Biochemist: What surface of the target does this minibinder cover?

Structural biologist: It lays a β-sheet across an alanine-rich helical face of porphobilinogen deaminase from a Planctomycetota bacterium, reaching the neighboring loops and strands. All the structures and binding outcomes we discuss are computed rather than measured.

Biochemist: Here is the target sequence: MTDRLFRLATRASPLALWQARLVAHALRRRHAGLQVTLVPIVSSGDADRSTTLYESSTVGMFVKEIQAAVLSGDADAGVHSCKDLPTASPAGLVLSAMLARADPRDALVGGDLATLPDGALIGTSSLRRQLQLARLRPDLRFAPIRGNVDTRLRKITQGEYQATVLAMAGLTRLGLARSARASALDPFDACVPAPGQGVIAVDCRTSDRRARWLLGAIDHHETRAAATIERAVLAALHGGCSLPLGCYAWREGGRWNLVASLGVDGVIRHRLRIDGTAAELPINAIARLAGR

And here is the starting binder: MIKLIFFNKNFYAQLEKFEDDKGNILYILVILYIKDGHLYIREPFIFVDPKGRITRIREFRIIMDEDGYVIYESYELYKFKN

The two are predicted to dock like this:
Amino acid sequence: MTDRLFRLATRASPLALWQARLVAHALRRRHAGLQVTLVPIVSSGDADRSTTLYESSTVGMFVKEIQAAVLSGDADAGVHSCKDLPTASPAGLVLSAMLARADPRDALVGGDLATLPDGALIGTSSLRRQLQLARLRPDLRFAPIRGNVDTRLRKITQGEYQATVLAMAGLTRLGLARSARASALDPFDACVPAPGQGVIAVDCRTSDRRARWLLGAIDHHETRAAATIERAVLAALHGGCSLPLGCYAWREGGRWNLVASLGVDGVIRHRLRIDGTAAELPINAIARLAGR
Amino acid sequence: MIKLIFFNKNFYAQLEKFEDDKGNILYILVILYIKDGHLYIREPFIFVDPKGRITRIREFRIIMDEDGYVIYESYELYKFKN
């Protein structure tokens, strides 16, 4: 009976739980009789105590508690937003599935970029988002915004911020895209998405052949290729949490496409749009983005 | 921090060195190359103690074909006792 049980570690936030339920649904559709349960992991302090040489105060710190639960055997797999994963996974884990990619675009909530008032305050701590929006509207101001999606939307309605930026995938998955009146941002002209944005990634222990088999059935090859290309570029340009990189790859017909945007010294210095084979794109992108 | 970069049409390599206040060193290499139409991605992390001894190496490797299929993926950790 326990060999029909499969446990998914996840953050306890509404979006994280929604993503974990989607993974559970995908697993149940592919494996009759599989009993998939969620193991919510409560973050103890949102990454303020991870002090590795390259991981201090990075997005990867939120991921560590889920990965620890998988490594310890408290769960069979961990569910992540791929954009939150470091390119350097811990030893003993493998990314066994990436689900079909949702809308990778960012969304502006609270108004259209063109119609925001002069000096509008935009809630975001992301340099990737800040620098790309500032390129189009240099008058915008930026400040951190905290809370789950609902809390952030209330802060817009109450006038604390004029707008915020959220991923379209998160809004859509929570059923909020229409009610929030989200304005999708063009993935090249306005805001190039973060590497892996819109992708749900699932890791498990490398030694766990059962978990790898079960998860392999829900892996989406084209999504994995896109994320692999984007994350290879991120890895080569890795600057920790301060690197304002957008990188988005997609297949159209028989060709792969890539757009990227890189901030240097507080401004967008490099923007590119290239195409080619999946194998060529990462090196070609890195060469252009590094200014070499 | 030290950063060294080399690249051409079919190859990219980057080495970064990080050192903490106790003398521990982390080398991060990113190596990409194209061979027979396949992209090889290697990212070794090399951990060195204050006495200059390698204590562990972690590397993940990805091989992706021309069409974007990931055909190989591994995550390896080697620990050294000094």
């Amino acid at each position: 009976m326990t060999d029909r049980l499969f446990r998914l570690a996840t953050r306890a936030s509404p979006l994280a739980l929604w993503q974990a339920r989607l993974v559970a649904h995908a697993l149940r559709r592919r494996h009759a009789g599989l009993q998939v349960t969620l193991v919510p992991i409560v973050s103890s302090g949102d990454a303020d105590r991870s002090t590795t040489l390259y991981e201090s105060s990075t997005v990867g710190m939120f991921v560590k508690e889920i990965q620890a639960a998988v490594l310890s055997g408290d769960a069979d797999a961990g569910v992540h937003s791929c954009k939150d994963l470091p390119t350097a996974s811990p030893a003993g884990l493998v990314l066994s599935a990436m689900l079909a990619r949702a809308d990778p675009r960012d969304a502006l909530v609270g108004g259209d970029l063109a119609t925001l008032p002069d000096g509008a305050l935009i809630g975001t701590s992301s340099l990737r988002r800040q620098l790309q929006l500032a390129r189009l509207r240099p008058d915008l101001r930026f400040a951190p915004i905290r809370g789950n999606v609902d809390t952030r939307l209330r802060k817009i309605t109450q006038g604390e911020y004029q707008a915020t930026v959220l991923a379209m995938a998160g809004l859509t998955r929570l059923g909020l895209a229409r009610s929030a009146r989200a304005s999708a941002l063009d993935p090249f002209d306005a805001c190039v998405p973060a590497p892996g944005q819109g992708v749900i990634a699932v890791d498990c222990r490398t030694s766990d052949r059962r978990a790898r088999w079960l998860l392999g059935a829900i892996d989406h090859h084209e999504t994995r290729a896109a994320a692999t290309i984007e994350r290879a570029v991120l890895a080569a340009l890795h600057g920790g949490c301060s690197l304002p990189l957008g990188c988005y790859a997609w297949r159209e017909g028989g060709r792969w496409n890539l757009v990227a945007s890189l901030g240097v010294d507080g401004v967008i210095r490099h923007r590119l749009r290239i195409d080619g084979t999946a194998a060529e794109l990462p090196i070609n992108a890195i060469a252009r983005l590094a200014g070499r | 921090m030290i950063k060294l970069i080399f690249f051409n049409k079919n190859f990219y390599a980057q080495l970064e060195k990080f050192e903490d206040d106790k003398g521990n060193i982390l080398y991060i290499l990113v190596i990409l190359y194209i061979k027979d139409g396949h992209l090889y991605i290697r990212e070794p992390f090399i951990f060195v103690d204050p006495k200059g001894r390698i204590t562990r190496i972690r590397e993940f490797r990805i091989i992706m074909d021309e069409d974007g299929y990931v055909i190989y993926e591994s995550y390896e950790l080697y620990k050294f006792k000094n």

What does the binder substitution Q14R do?

Structural biologist: Q14, on strand 2, hydrogen-bonds to the backbone of target A236. The mutant is predicted to bind more tightly and becomes the parent sequence. Arginine keeps that bond, adds one to the backbone of target A235 and rests against H238. Its long side chain, rich in hydrogen-bond donors, probably suits the carbonyls exposed at this helix end.

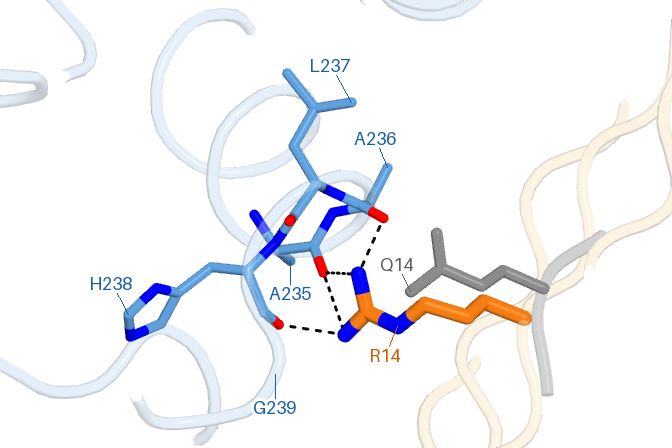
Q14R is shown near target A235, A236 and H238, with the old side chain gray, the new one orange and target residues blue. Each close-up shows one of several predicted models, with close polar atoms joined by dashes; the discussion ignores those that don't recur across predictions.

Biochemist: What about E73D?

Structural biologist: E73, on strand 6, touches target V94 and forms a salt bridge with R224. Predicted binding is about the same, so E73 stays. Aspartate keeps both contacts, suggesting that either acid can reach.

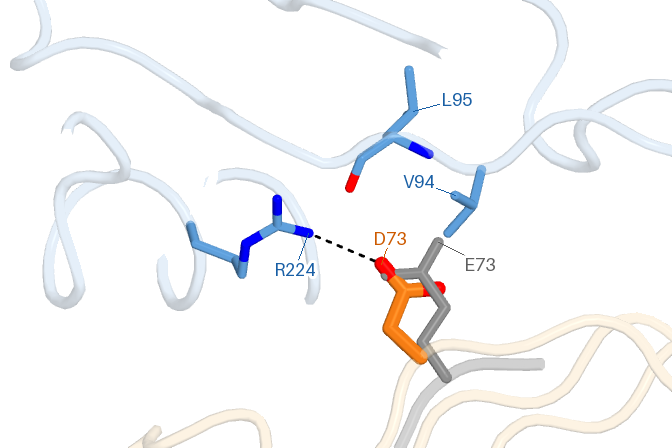
E73D is shown with target V94, L95 and R224.

Biochemist: And F18I together with F60Y?

Structural biologist: F18, on strand 2, has no consistent contact with the target, while F60, on strand 5, rests on target A88. The modelled interaction is essentially unchanged, and neither substitution is kept. I18 also lacks a lasting contact, and Y60 still meets A88, apparently gaining nothing from its hydroxyl.

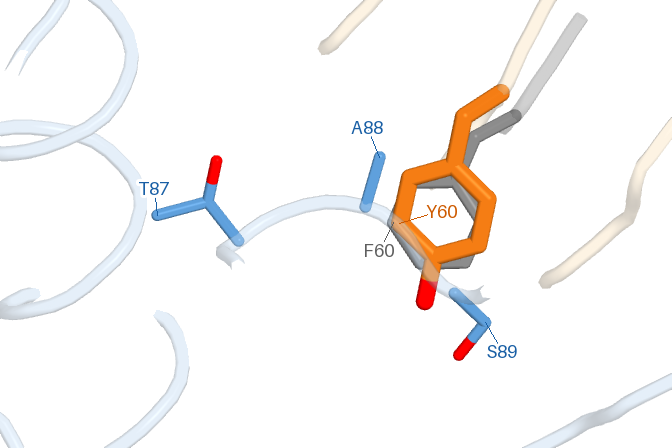
F60Y is shown beside target T87, A88 and S89.

Biochemist: How does I41W fare?

Structural biologist: I41, on strand 4, contacts target A232. This substitution is expected to enhance affinity and joins the parent sequence. Tryptophan spreads across target T228, R231, A232 and A235, and binder R58 picks up target A91. The small alanines probably leave room for a broad ring to lie against the helix.

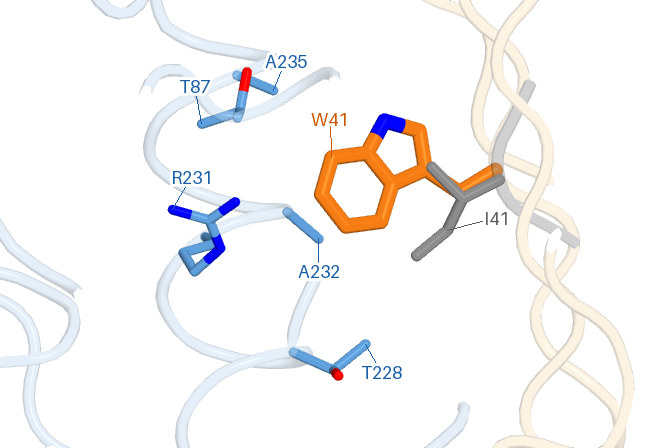
I41W is shown with target T228, R231, A232 and A235.

Biochemist: What happens with W41Y at that same position?

Structural biologist: W41 spans that patch from target T228 to A235. With tyrosine, predicted binding is weaker, so W41 stays. The smaller ring retains A232 and A235 but loses T228 and R231, which suggests that the area covered matters beyond simply being aromatic.

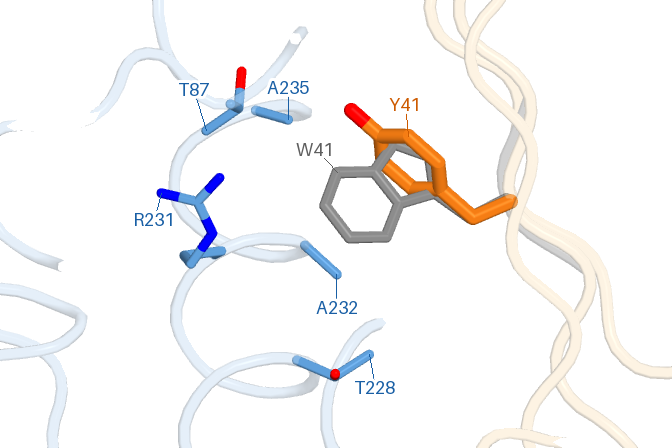
W41Y is shown against target T228, R231, A232 and A235.

Biochemist: And I62M?

Structural biologist: I62, on strand 5, sits against target T228. The substitution is computed to be neutral and is not carried forward. Methionine meets the same residue, while binder F7 gains a contact with target R292. Either hydrophobic side chain seems adequate at position 62.

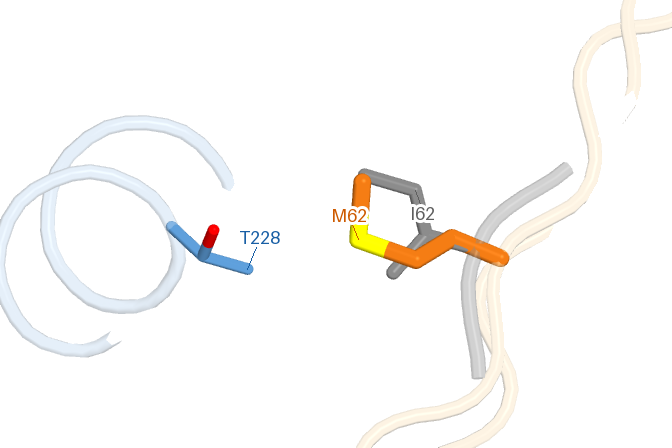
I62M is shown next to target T228.

Biochemist: What does M64Y do?

Structural biologist: M64, also on strand 5, nestles among target T228, I229 and A278. The mutant is predicted to bind more weakly, so methionine stays. Tyrosine keeps those neighbors and hydrogen-bonds to the A278 backbone. Elsewhere, gains include a salt bridge from binder D67 to target R251, but binder L39 loses target I283 and binder E66 loses its packing against target T277. The contacts give no clear explanation, though a rigid ring may fit less comfortably than flexible methionine.

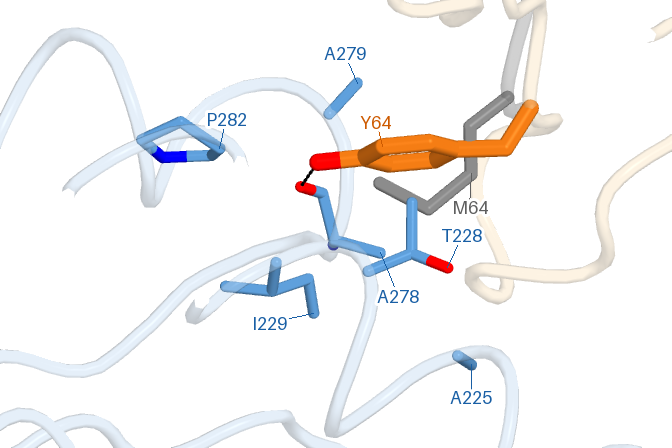
M64Y is shown among target T228, I229 and A278.

Biochemist: What about L32S?

Structural biologist: L32, on strand 3, leans on target I283. Serine is expected to reduce affinity greatly, and the parent sequence keeps leucine. The mutant cannot be placed reliably on the target, so its contacts are unknown. A small polar side chain probably removes hydrophobic packing that the interface depends on.

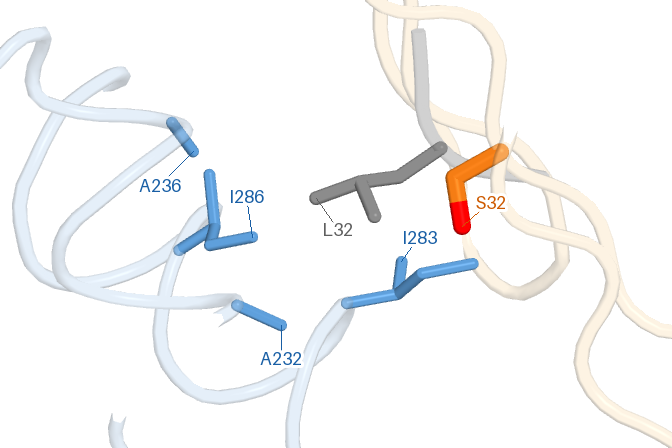
L32S is shown with target A232, A236, I283 and I286.

Biochemist: And F7K?

Structural biologist: F7, on strand 1, lies against target I283 and A287. Predicted affinity hardly moves, and the substitution is not kept. Lysine only grazes target A290, G291 and R292, while binder Y75 gains target A88. The phenyl ring therefore seems dispensable.

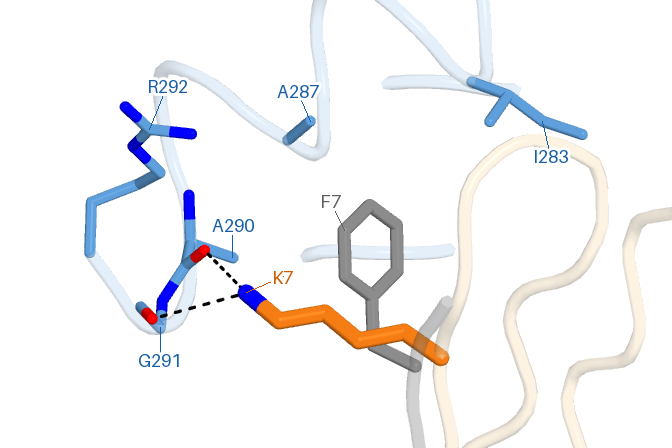
F7K is shown near target I283, A287, A290, G291 and R292.

Biochemist: How does I34W turn out?

Structural biologist: I34, on strand 3, touches target E280 and I283. The mutant is predicted to bind about as tightly as the parent sequence, which stays as it is. Tryptophan contacts target A279 and E280. Binder L32 trades target I283 for A232 and A236, binder D67 moves its backbone hydrogen bond from target W256 to H221, and binder I62 loses target T228. The gains and losses may cancel.

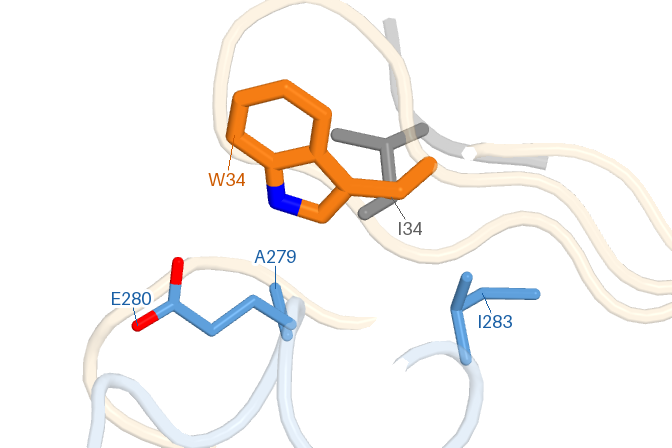
I34W is shown with target A279, E280 and I283.

Biochemist: What about I34T combined with D67Y?

Structural biologist: I34 again starts against target E280 and I283, and D67, in a binder loop, makes a backbone hydrogen bond to target W256. The modelled interaction gets much weaker, and both substitutions are dropped. No trustworthy bound arrangement emerges. Lost hydrophobic surface at 34 or a disturbed loop at 67 could be responsible, but their effects cannot be separated.

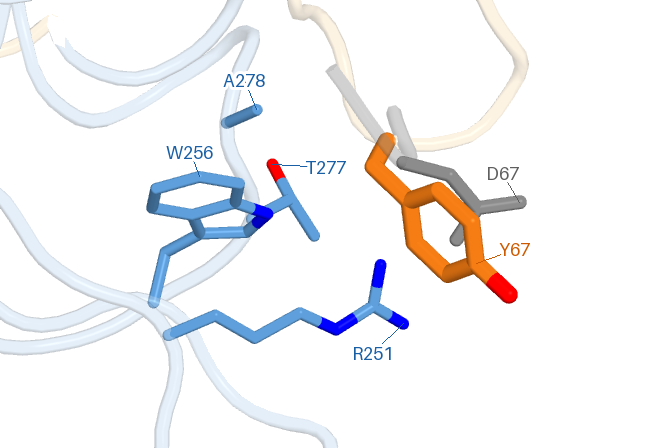
D67Y is shown near target R251, W256, T277 and A278, with the mutant laid onto the pose of the parent sequence.

Biochemist: And E66V?

Structural biologist: E66, in the same loop, touches target T277 and shares a backbone-to-backbone hydrogen bond with A278. Expected affinity is about the same, so E66 remains. Valine preserves both contacts, consistent with an interaction that relies mostly on the main chain.

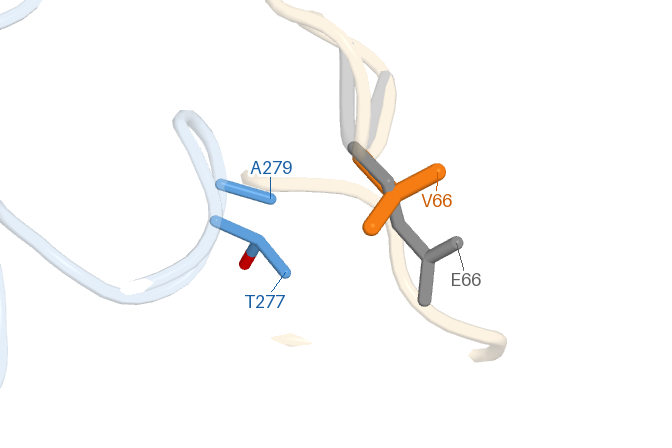
E66V is shown beside target T277 and A279.

Biochemist: What happens with F7M and Y75A together?

Structural biologist: F7 contacts target I283 and A287, and Y75, on strand 6, covers target S89, L93 and V94. Predicted binding is much stronger, and both substitutions enter the parent sequence. M7 lies against target I286 and A287. A75 keeps S89 and forms a backbone-to-backbone hydrogen bond with target G92, while binder F60 also reaches S89. Removing the bulky tyrosine may let the strand approach the target loop, but methionine may contribute too, and neither substitution appears alone.

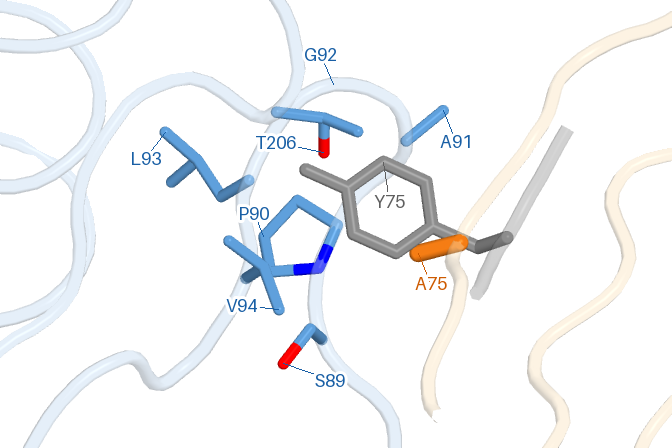
Y75A is shown with target S89, G92, L93 and V94.

Biochemist: And I34K with F60I?

Structural biologist: I34 touches target E280 and I283, and F60 now covers target A88 and S89. The pair is computed to be unfavorable and is not kept. K34 retains only E280, without a salt bridge, and I60 only A88. Binder E16 gains a hydrogen bond to target H238, while binder R14 loses one to that residue's backbone. Binder L32 and I62 lose target I283 and T228, respectively. Thinner packing is a plausible cause, although those two losses also accompany the neutral I34W, and either substitution could be responsible.

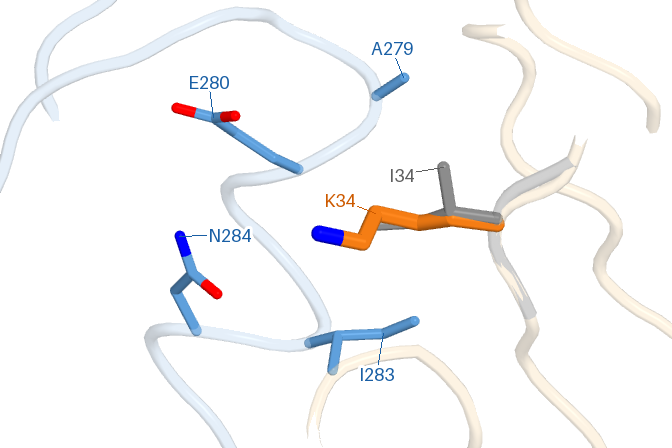
I34K is shown near target A279, E280, I283 and N284.

Biochemist: Which design comes out best overall?

Structural biologist: The one carrying F7M, Q14R, I41W and Y75A, which is predicted to bind much more tightly than the starting binder and has a confidently modelled interface. Its sequence is: MIKLIFMNKNFYARLEKFEDDKGNILYILVILYIKDGHLYWREPFIFVDPKGRITRIREFRIIMDEDGYVIYESAELYKFKN

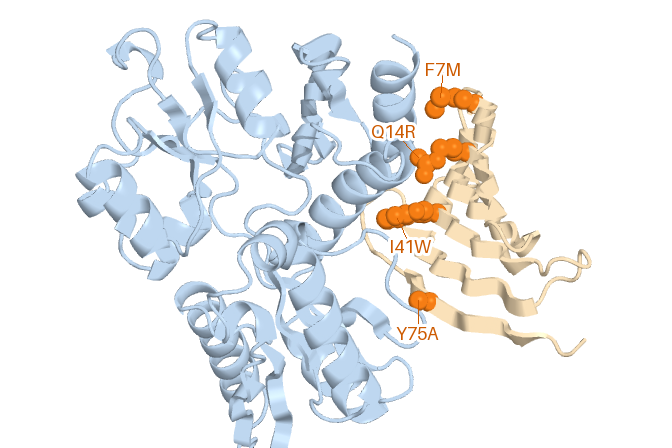
The final complex is shown with the target pale blue, the binder pale orange and the side chains that differ from the start as orange spheres.

Biochemist: So what does this target want from a binder?

Structural biologist: The predictions favor hydrophobic coverage of the helices, with hydrogen bonds to exposed backbone around the edges. That means tryptophan at binder position 41, over target T228, R231, A232 and A235; leucine at 32, against target I283; and methionine at 64, among target T228, I229 and A278. Arginine at 14 suits the target backbone at A235, A236 and H238. Methionine at 7, by target I286 and A287, and alanine at 75, by target G92, are favored as a pair.

There is latitude for either acid at 73, facing target R224, and for methionine at 62, valine at 66 or tryptophan at 34. The predictions argue against serine at 32, tyrosine at 41 or 64, and the combinations of I34T with D67Y and I34K with F60I.